# Side-chain changes in a minibinder for a rhodanese domain-containing protein

The target is a rhodanese domain-containing protein from Chloroflexota.

Target sequence: MRTAVFADLHDNYTGLTAVLDDAQAQQADRFIFLGDAGHHPRILAALQARGIPCVYGNWEVSGLRRLSGSLAEWVGSWPALIREDGAAYCHASPEMPAPLPTTAAAAAWLKTGMSWSALFPRLHRDIDALWNALAWMHSHDVHVLFHGHTHVQMAWVWNPTTNKLRSLAGPATIHLSSAEHTIIGVGSAGVPEDGGALRYALYDDAAGVVDLRRVEGEGM

Starting binder: MKKIKKEQHKLFRLTLNSDATRKLLRFIADPNNTRDYDVTINIDKKIKGNKTTYDIIIELKPKKKS

Backbone model:
Amino acid sequence: MRTAVFADLHDNYTGLTAVLDDAQAQQADRFIFLGDAGHHPRILAALQARGIPCVYGNWEVSGLRRLSGSLAEWVGSWPALIREDGAAYCHASPEMPAPLPTTAAAAAWLKTGMSWSALFPRLHRDIDALWNALAWMHSHDVHVLFHGHTHVQMAWVWNPTTNKLRSLAGPATIHLSSAEHTIIGVGSAGVPEDGGALRYALYDDAAGVVDLRRVEGEGM
Amino acid sequence: MKKIKKEQHKLFRLTLNSDATRKLLRFIADPNNTRDYDVTINIDKKIKGNKTTYDIIIELKPKKKS
Repeated sequence: MRTAVFADLHDNYTGLTAVLDDAQAQQADRFIFLGDAGHHPRILAALQARGIPCVYGNWEVSGLRRLSGSLAEWVGSWPALIREDGAAYCHASPEMPAPLPTTAAAAAWLKTGMSWSALFPRLHRDIDALWNALAWMHSHDVHVLFHGHTHVQMAWVWNPTTNKLRSLAGPATIHLSSAEHTIIGVGSAGVPEDGGALRYALYDDAAGVVDLRRVEGEGM
Repeated sequence: MKKIKKEQHKLFRLTLNSDATRKLLRFIADPNNTRDYDVTINIDKKIKGNKTTYDIIIELKPKKKS
């Protein structure tokens, strides 16, 4: 199955259409959205109409109170994490500071004075958070993790036997190994911070391959 | 006519504590600091007693034009 994994649209509707079009041309079978859709409900409505599975990001948590009706109920129910066998999908990190299964739970938890950085660390630049995520993957038998939040398309590859950790910048084709744990920062489909090109990841679970893709388009 | 000097890969080897490693990663994460390069980082984490150090190799490759 070929899964297109994208994140961090931040109200860029043109970015949504560009990524969906490229992924369809690349024979994607389905989509997973890793959070940060936008303040305007237009993107949320498009995701809902397409039945795209979503995990919550910091924009969903902070923006939930501004939504109403079926969108509020739906976004409020988004999970923190999607797991499928050896793959995991989250906004920032799979390691959670508390049991926060939904957007609504996370919003309530943050009102108790808890740290936003504990919930949404930046794995591309926070070495302690990075190692915590790798340890979580190892203890949960997860070989590949997909995250957003950083707006930088890259991968970390860790061999727990040798304890060697290396990074790879996107765009790239990554061949997964059962001997390694791979963290994929999918980049931003709306507001990339690693050049103007829009970014997403295409995961072929049958081939064990992740394609870190660029889509020519205007980032904001 | 002399050949035009080509851009080369740059390689840096460092041994850093946790705080310095965090500062290094934050420096690299700023696109203004690595603008024309793709960055590859290799990290070897070492724990001796209660002390953590990182042996780090940073490779800078010139970006392909597209």

Every structure and effect described here is a computed prediction, and none rests on a binding measurement.

## Ile41 to Thr

Ile41, in the binder's second strand, rests against the target's Trp156 and forms backbone hydrogen bonds with its Ser167. Threonine is predicted to be neutral, so the starting design remains the reference, the best design so far. Thr41 keeps these contacts, probably because it is also beta-branched and the hydrogen bonds use the binder's main chain.

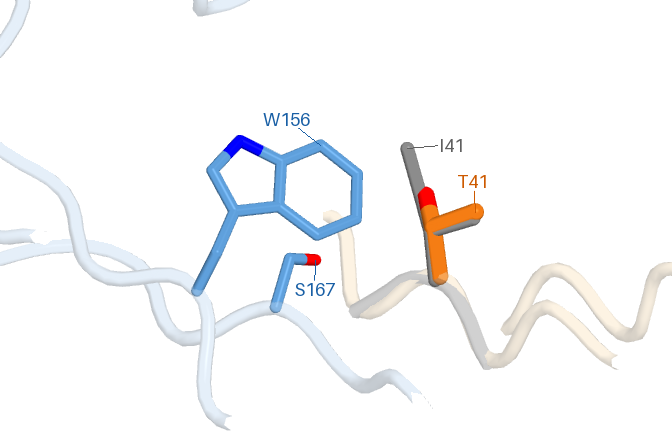
Ile41 to Thr beside the target's Trp156 and Ser167, with the old side chain gray, the new one orange and target residues blue. In every panel, a dashed line is a polar contact in that particular model; a bond that most other predictions lack is treated as absent in the text.

## Thr40 to Ile and Lys45 to Met

On the same strand, Thr40 grazes the target's Ser167, while Lys45 lies against Trp131 and hydrogen-bonds through its backbone to Asn163. Together the changes are predicted to be damaging and are dropped. The variant cannot be placed reliably on the target, and either change could be responsible.

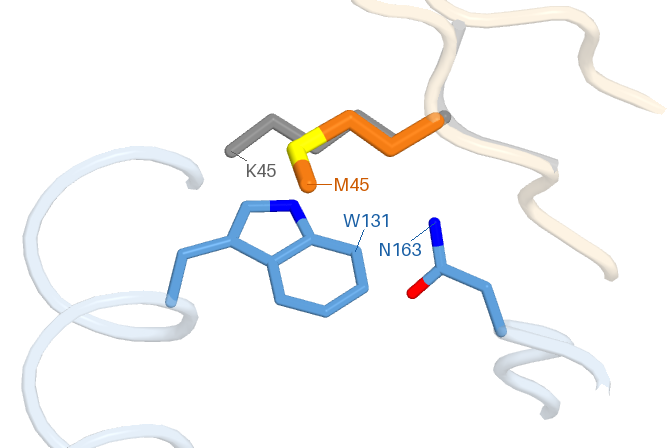
Lys45 to Met, with the target's Trp131 and Asn163.

## Arg26 to Gln and Tyr54 to Ile

Arg26, in the binder's first helix, touches the target's Arg125 despite their like charges. Tyr54, in the third strand, covers the target's Ile127 and Trp131. The prediction for this pair is severely damaging, and the reference stands. No dependable binding arrangement emerges. Losing the aromatic ring may matter, though the two effects cannot be separated.

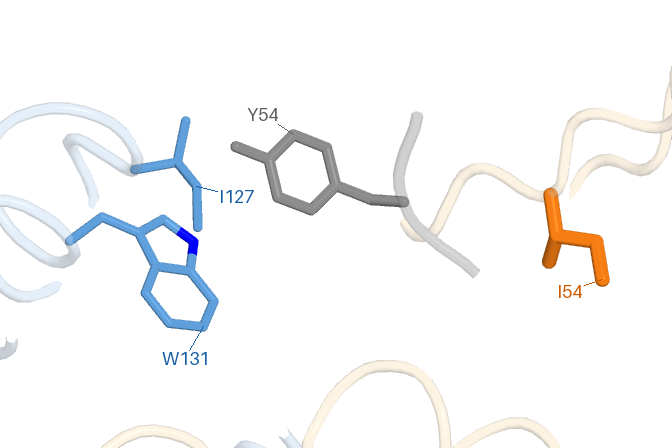
Tyr54 to Ile, laid onto the earlier design's pose, with the target's Ile127 and Trp131.

## Lys45 to Arg

This time the binder's Lys45, the neighbor of the target's Trp131 and Asn163, changes alone. Arginine is predicted to be advantageous, and the variant becomes the reference. Arg45 keeps both contacts, and the binder's Tyr54 gains a hydrogen bond to Trp131. The flat, positive guanidinium group may suit a tryptophan ring better than lysine's amine does.

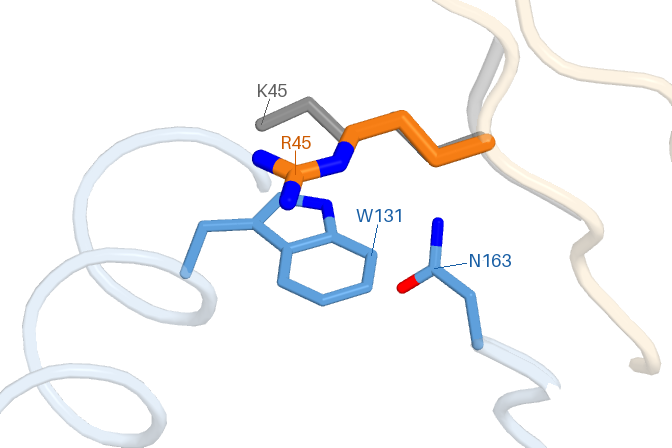
Lys45 to Arg, next to the target's Trp131 and Asn163.

## Arg26 to Met

The binder's Arg26 holds its positive charge close to the target's Arg125. Methionine there is predicted to be damaging, so arginine stays. Met26 still touches Arg125, and the binder's Arg22 gains a salt bridge to Asp126, but Ala29 loses contact with Arg125 and Tyr54 loses its hydrogen bond. Removing a like charge is apparently not enough, and this position may prefer a polar tip.

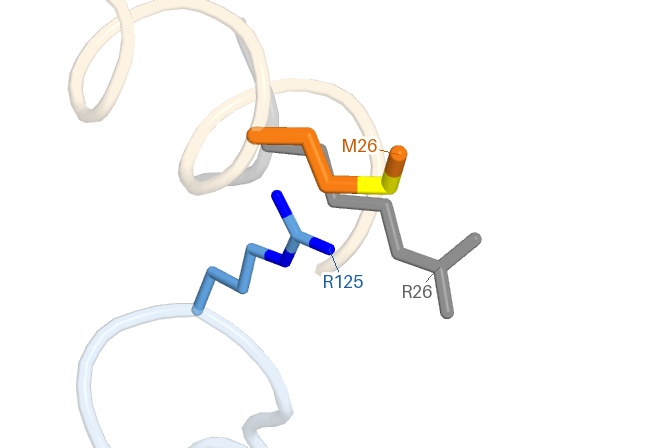
Arg26 to Met, beside the target's Arg125.

## Arg45 to Asn

Arg45 lies along the target's Trp131, with its backbone bonded to Asn163. Asparagine is predicted to be highly damaging and is not kept. Asn45 retains both contacts and even adds a hydrogen bond to Asn163, so the contacts alone do not explain the result. A short, neutral side chain may be a poorer partner for the tryptophan ring.

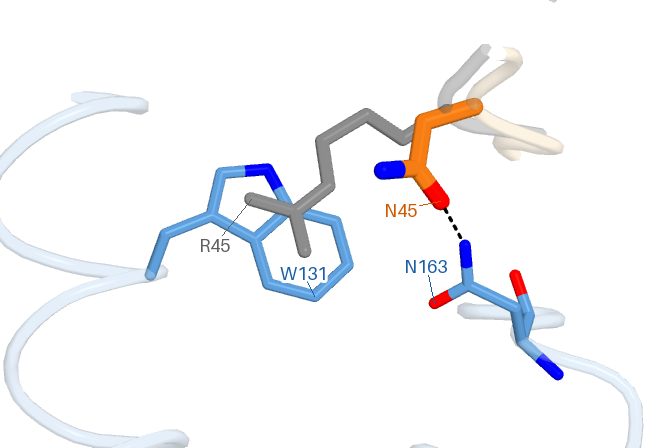
Arg45 to Asn, with the target's Trp131 and Asn163.

## Ser18 to Met and Arg22 to Tyr

In the binder's first helix, Ser18 brushes the target's Ile127 and Asp128, and Arg22 forms a salt bridge with Asp128. The combination is predicted to be damaging, leaving the reference unchanged. Met18 remains peripheral, Tyr22 leans on Asp126, and Tyr54's hydrogen bond disappears. The lost salt bridge is a plausible cause, although neither change is tested alone.

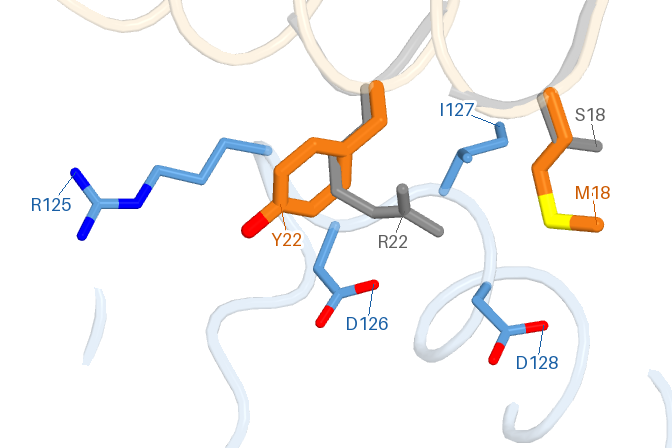
Arg22 to Tyr and Ser18 to Met, with the target's Arg125, Asp126, Ile127 and Asp128.

## Asn42 to Ala and Tyr54 to Glu

The binder's Asn42 makes only glancing contact with the target's Leu165 and Arg166. Tyr54 sits on Ile127 and Trp131 and hydrogen-bonds to the latter. Predicted to be severely damaging, this pair is discarded. The variant finds no trustworthy placement. A carboxylate is probably ill suited to that hydrophobic patch, but Ala42 may also contribute.

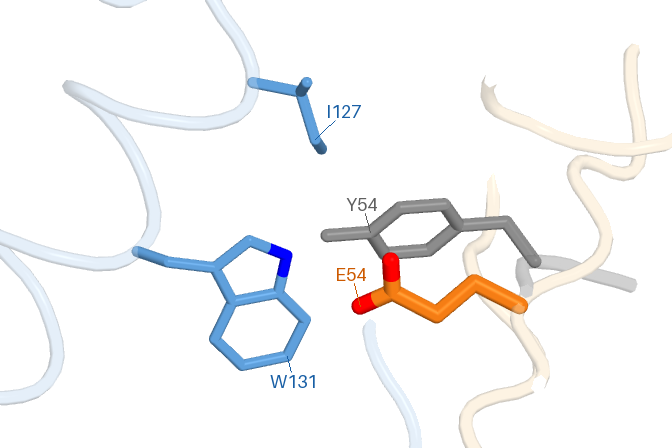
Tyr54 to Glu, laid onto the earlier design's pose, with the target's Ile127 and Trp131.

## Asp44 to Glu

Asp44, in the binder's second strand, forms a salt bridge with the target's Lys164. The longer glutamate is predicted to be advantageous and joins Arg45 in the new reference. Yet Glu44 gives up the salt bridge and only skims Thr162 and Asn163, while Tyr54 loses its hydrogen bond. The contacts do not account for the gain. One possibility is that glutamate fits a beta strand better than aspartate.

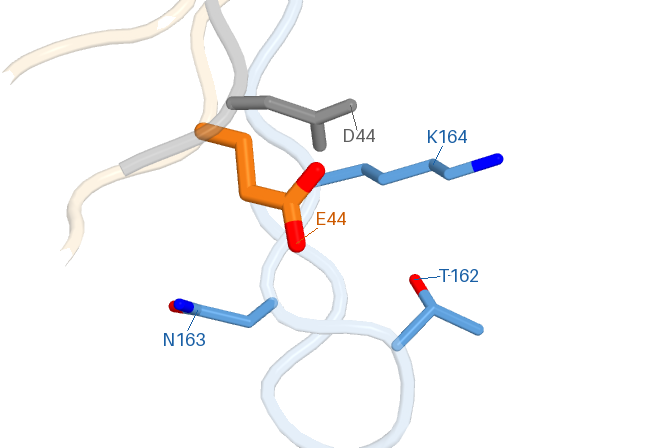
Asp44 to Glu, near the target's Thr162, Asn163 and Lys164.

## Glu44 to Gln

The binder's Glu44 is in light contact with the target's Thr162 and Asn163. Glutamine is predicted to be tolerated, with no clear gain, so glutamate stays. Gln44 hydrogen-bonds to the backbone of Thr162. The similar result suggests that length or strand preference matters more here than charge.

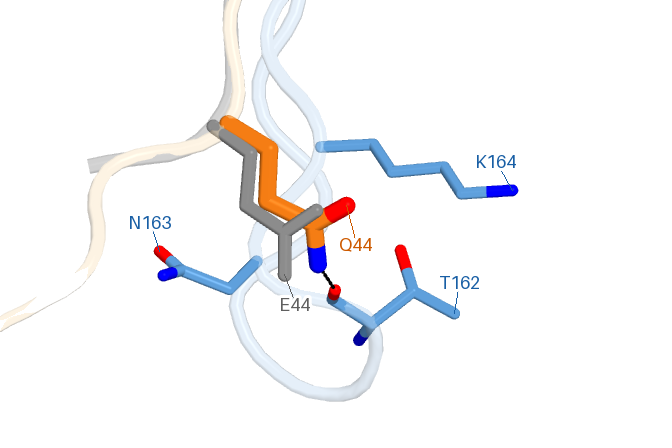
Glu44 to Gln, near the target's Thr162, Asn163 and Lys164.

## Tyr54 to Phe

In the current reference, Tyr54 rests on the target's Ile127 and Trp131 without a hydrogen bond. Removing its hydroxyl is predicted to make little difference, and tyrosine is retained. Phe54 touches the same residues. This suggests that the ring does the work, in keeping with the poor results for the pairs containing Ile54 or Glu54.

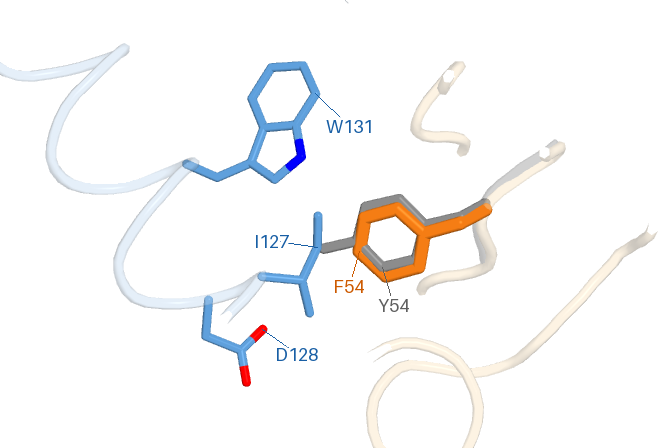
Tyr54 to Phe, with the target's Ile127, Asp128 and Trp131.

## Leu25 to Tyr and Arg26 to Tyr

The binder's helical Leu25 nestles against the target's Arg125 and Ile127, and Arg26 also touches Arg125. The two tyrosines are predicted to be strongly damaging and are not carried forward.

Tyr25 spreads over the target's His124 through Ile127, reaches Trp156, and hydrogen-bonds to the backbone of Leu123 and His124. Tyr26 hydrogen-bonds to Arg125, and the binder's Asn42 meets Arg166, but Tyr54 comes off Ile127. The added bulk may disturb the hydrophobic center of the interface at a cost the new contacts cannot repay.

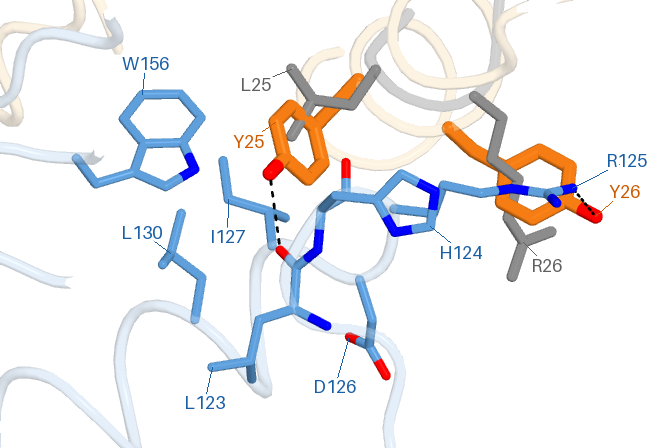
Leu25 to Tyr and Arg26 to Tyr, with the target's Leu123 through Ile127, Leu130 and Trp156.

## Ile43 to Pro

The binder's Ile43 contacts the target's Trp156 and Leu165 and pairs with Leu165 backbone to backbone. For proline the prediction is severely damaging, so isoleucine stays. The variant's position on the target becomes uncertain. Proline has no amide hydrogen to donate and distorts strands, so it likely breaks the pairing.

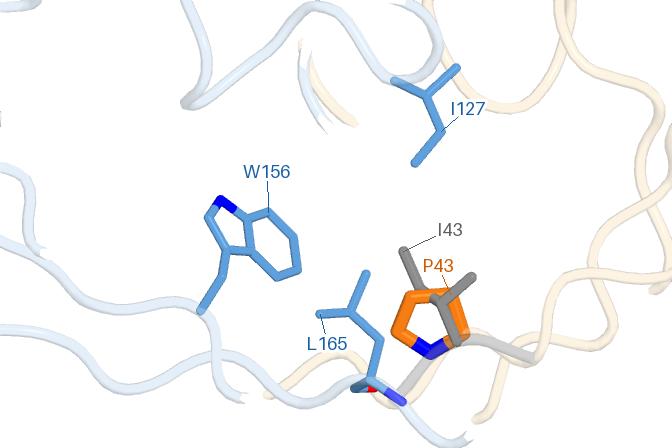
Ile43 to Pro, laid onto the earlier design's pose, with the target's Ile127, Trp156 and Leu165.

## Arg22 to Lys and Arg26 to Lys

The binder's Arg22 forms a salt bridge with the target's Asp128, and Arg26 sits charge to charge with Arg125. The lysine pair is predicted to be advantageous, and both enter the reference. Lys22 lies along Asp126, Ile127 and Asp128 and forms salt bridges with both aspartates. Lys26 still touches Arg125, without the close approach of like charges, and unlike methionine it keeps a polar tip. Either change, or both, could supply the gain.

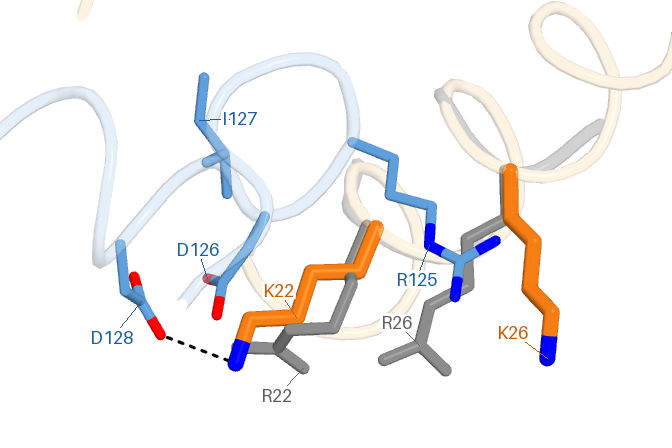
Arg22 to Lys and Arg26 to Lys, with the target's Arg125, Asp126, Ile127 and Asp128.

## Leu25 to Val

The binder's Leu25 fits against the target's Arg125 and Ile127. Valine is predicted to be damaging, and leucine is kept. Val25 touches the same residues, while the binder's Ala29 gains contact with His124 and Arg125, and Glu44 with Lys164. However, Thr21 leaves Ile127, and Lys22 loses its contact and salt bridge with Asp126. The shorter side chain, less suited to a helix, may shift this whole stretch.

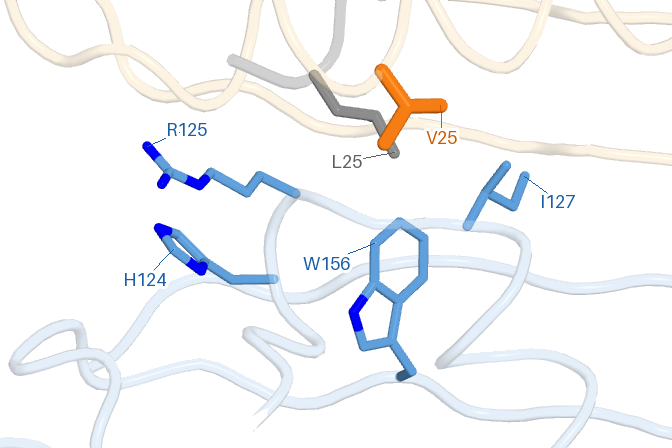
Leu25 to Val, with the target's His124, Arg125, Ile127 and Trp156.

## What the predictions favor

The best design carries Arg22 to Lys, Arg26 to Lys, Asp44 to Glu and Lys45 to Arg. It is predicted to be a large improvement on the start, with a confidently modelled interface.

Final binder: MKKIKKEQHKLFRLTLNSDATKKLLKFIADPNNTRDYDVTINIERKIKGNKTTYDIIIELKPKKKS

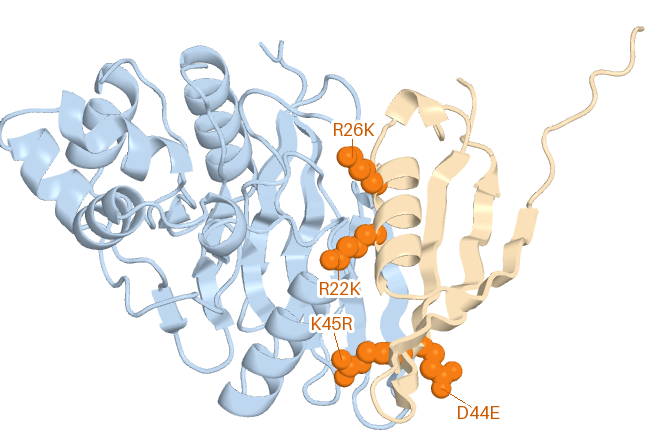
The final complex, with the target pale blue, the binder pale orange and the side chains that differ from the start as orange spheres.

The predictions favor a binder strand that pairs with the target's Leu165 and Ser167. Along it, position 41 takes isoleucine or threonine, and Ile43 covers Trp156 and Leu165. Position 44 does well with glutamate or glutamine and needs no salt bridge. Position 45 prefers a long, positive side chain against Trp131, with arginine the best tried. On the third strand, position 54 suits an aromatic ring over Ile127 and Trp131.

In the binder's helix, Thr21 and a medium-sized Leu25 meet the target's Ile127, and Ser18 hydrogen-bonds to Asp128. Lysines at 22 and 26 are favored as a pair, one facing Asp126 and Asp128 and the other lying against Arg125.

The predictions argue against proline at 43, asparagine at 45, valine at 25 and methionine at 26. On the evidence of paired changes only, it also seems best to avoid losing the ring at 54, removing the charge at 22, or crowding 25 and 26 with tyrosines.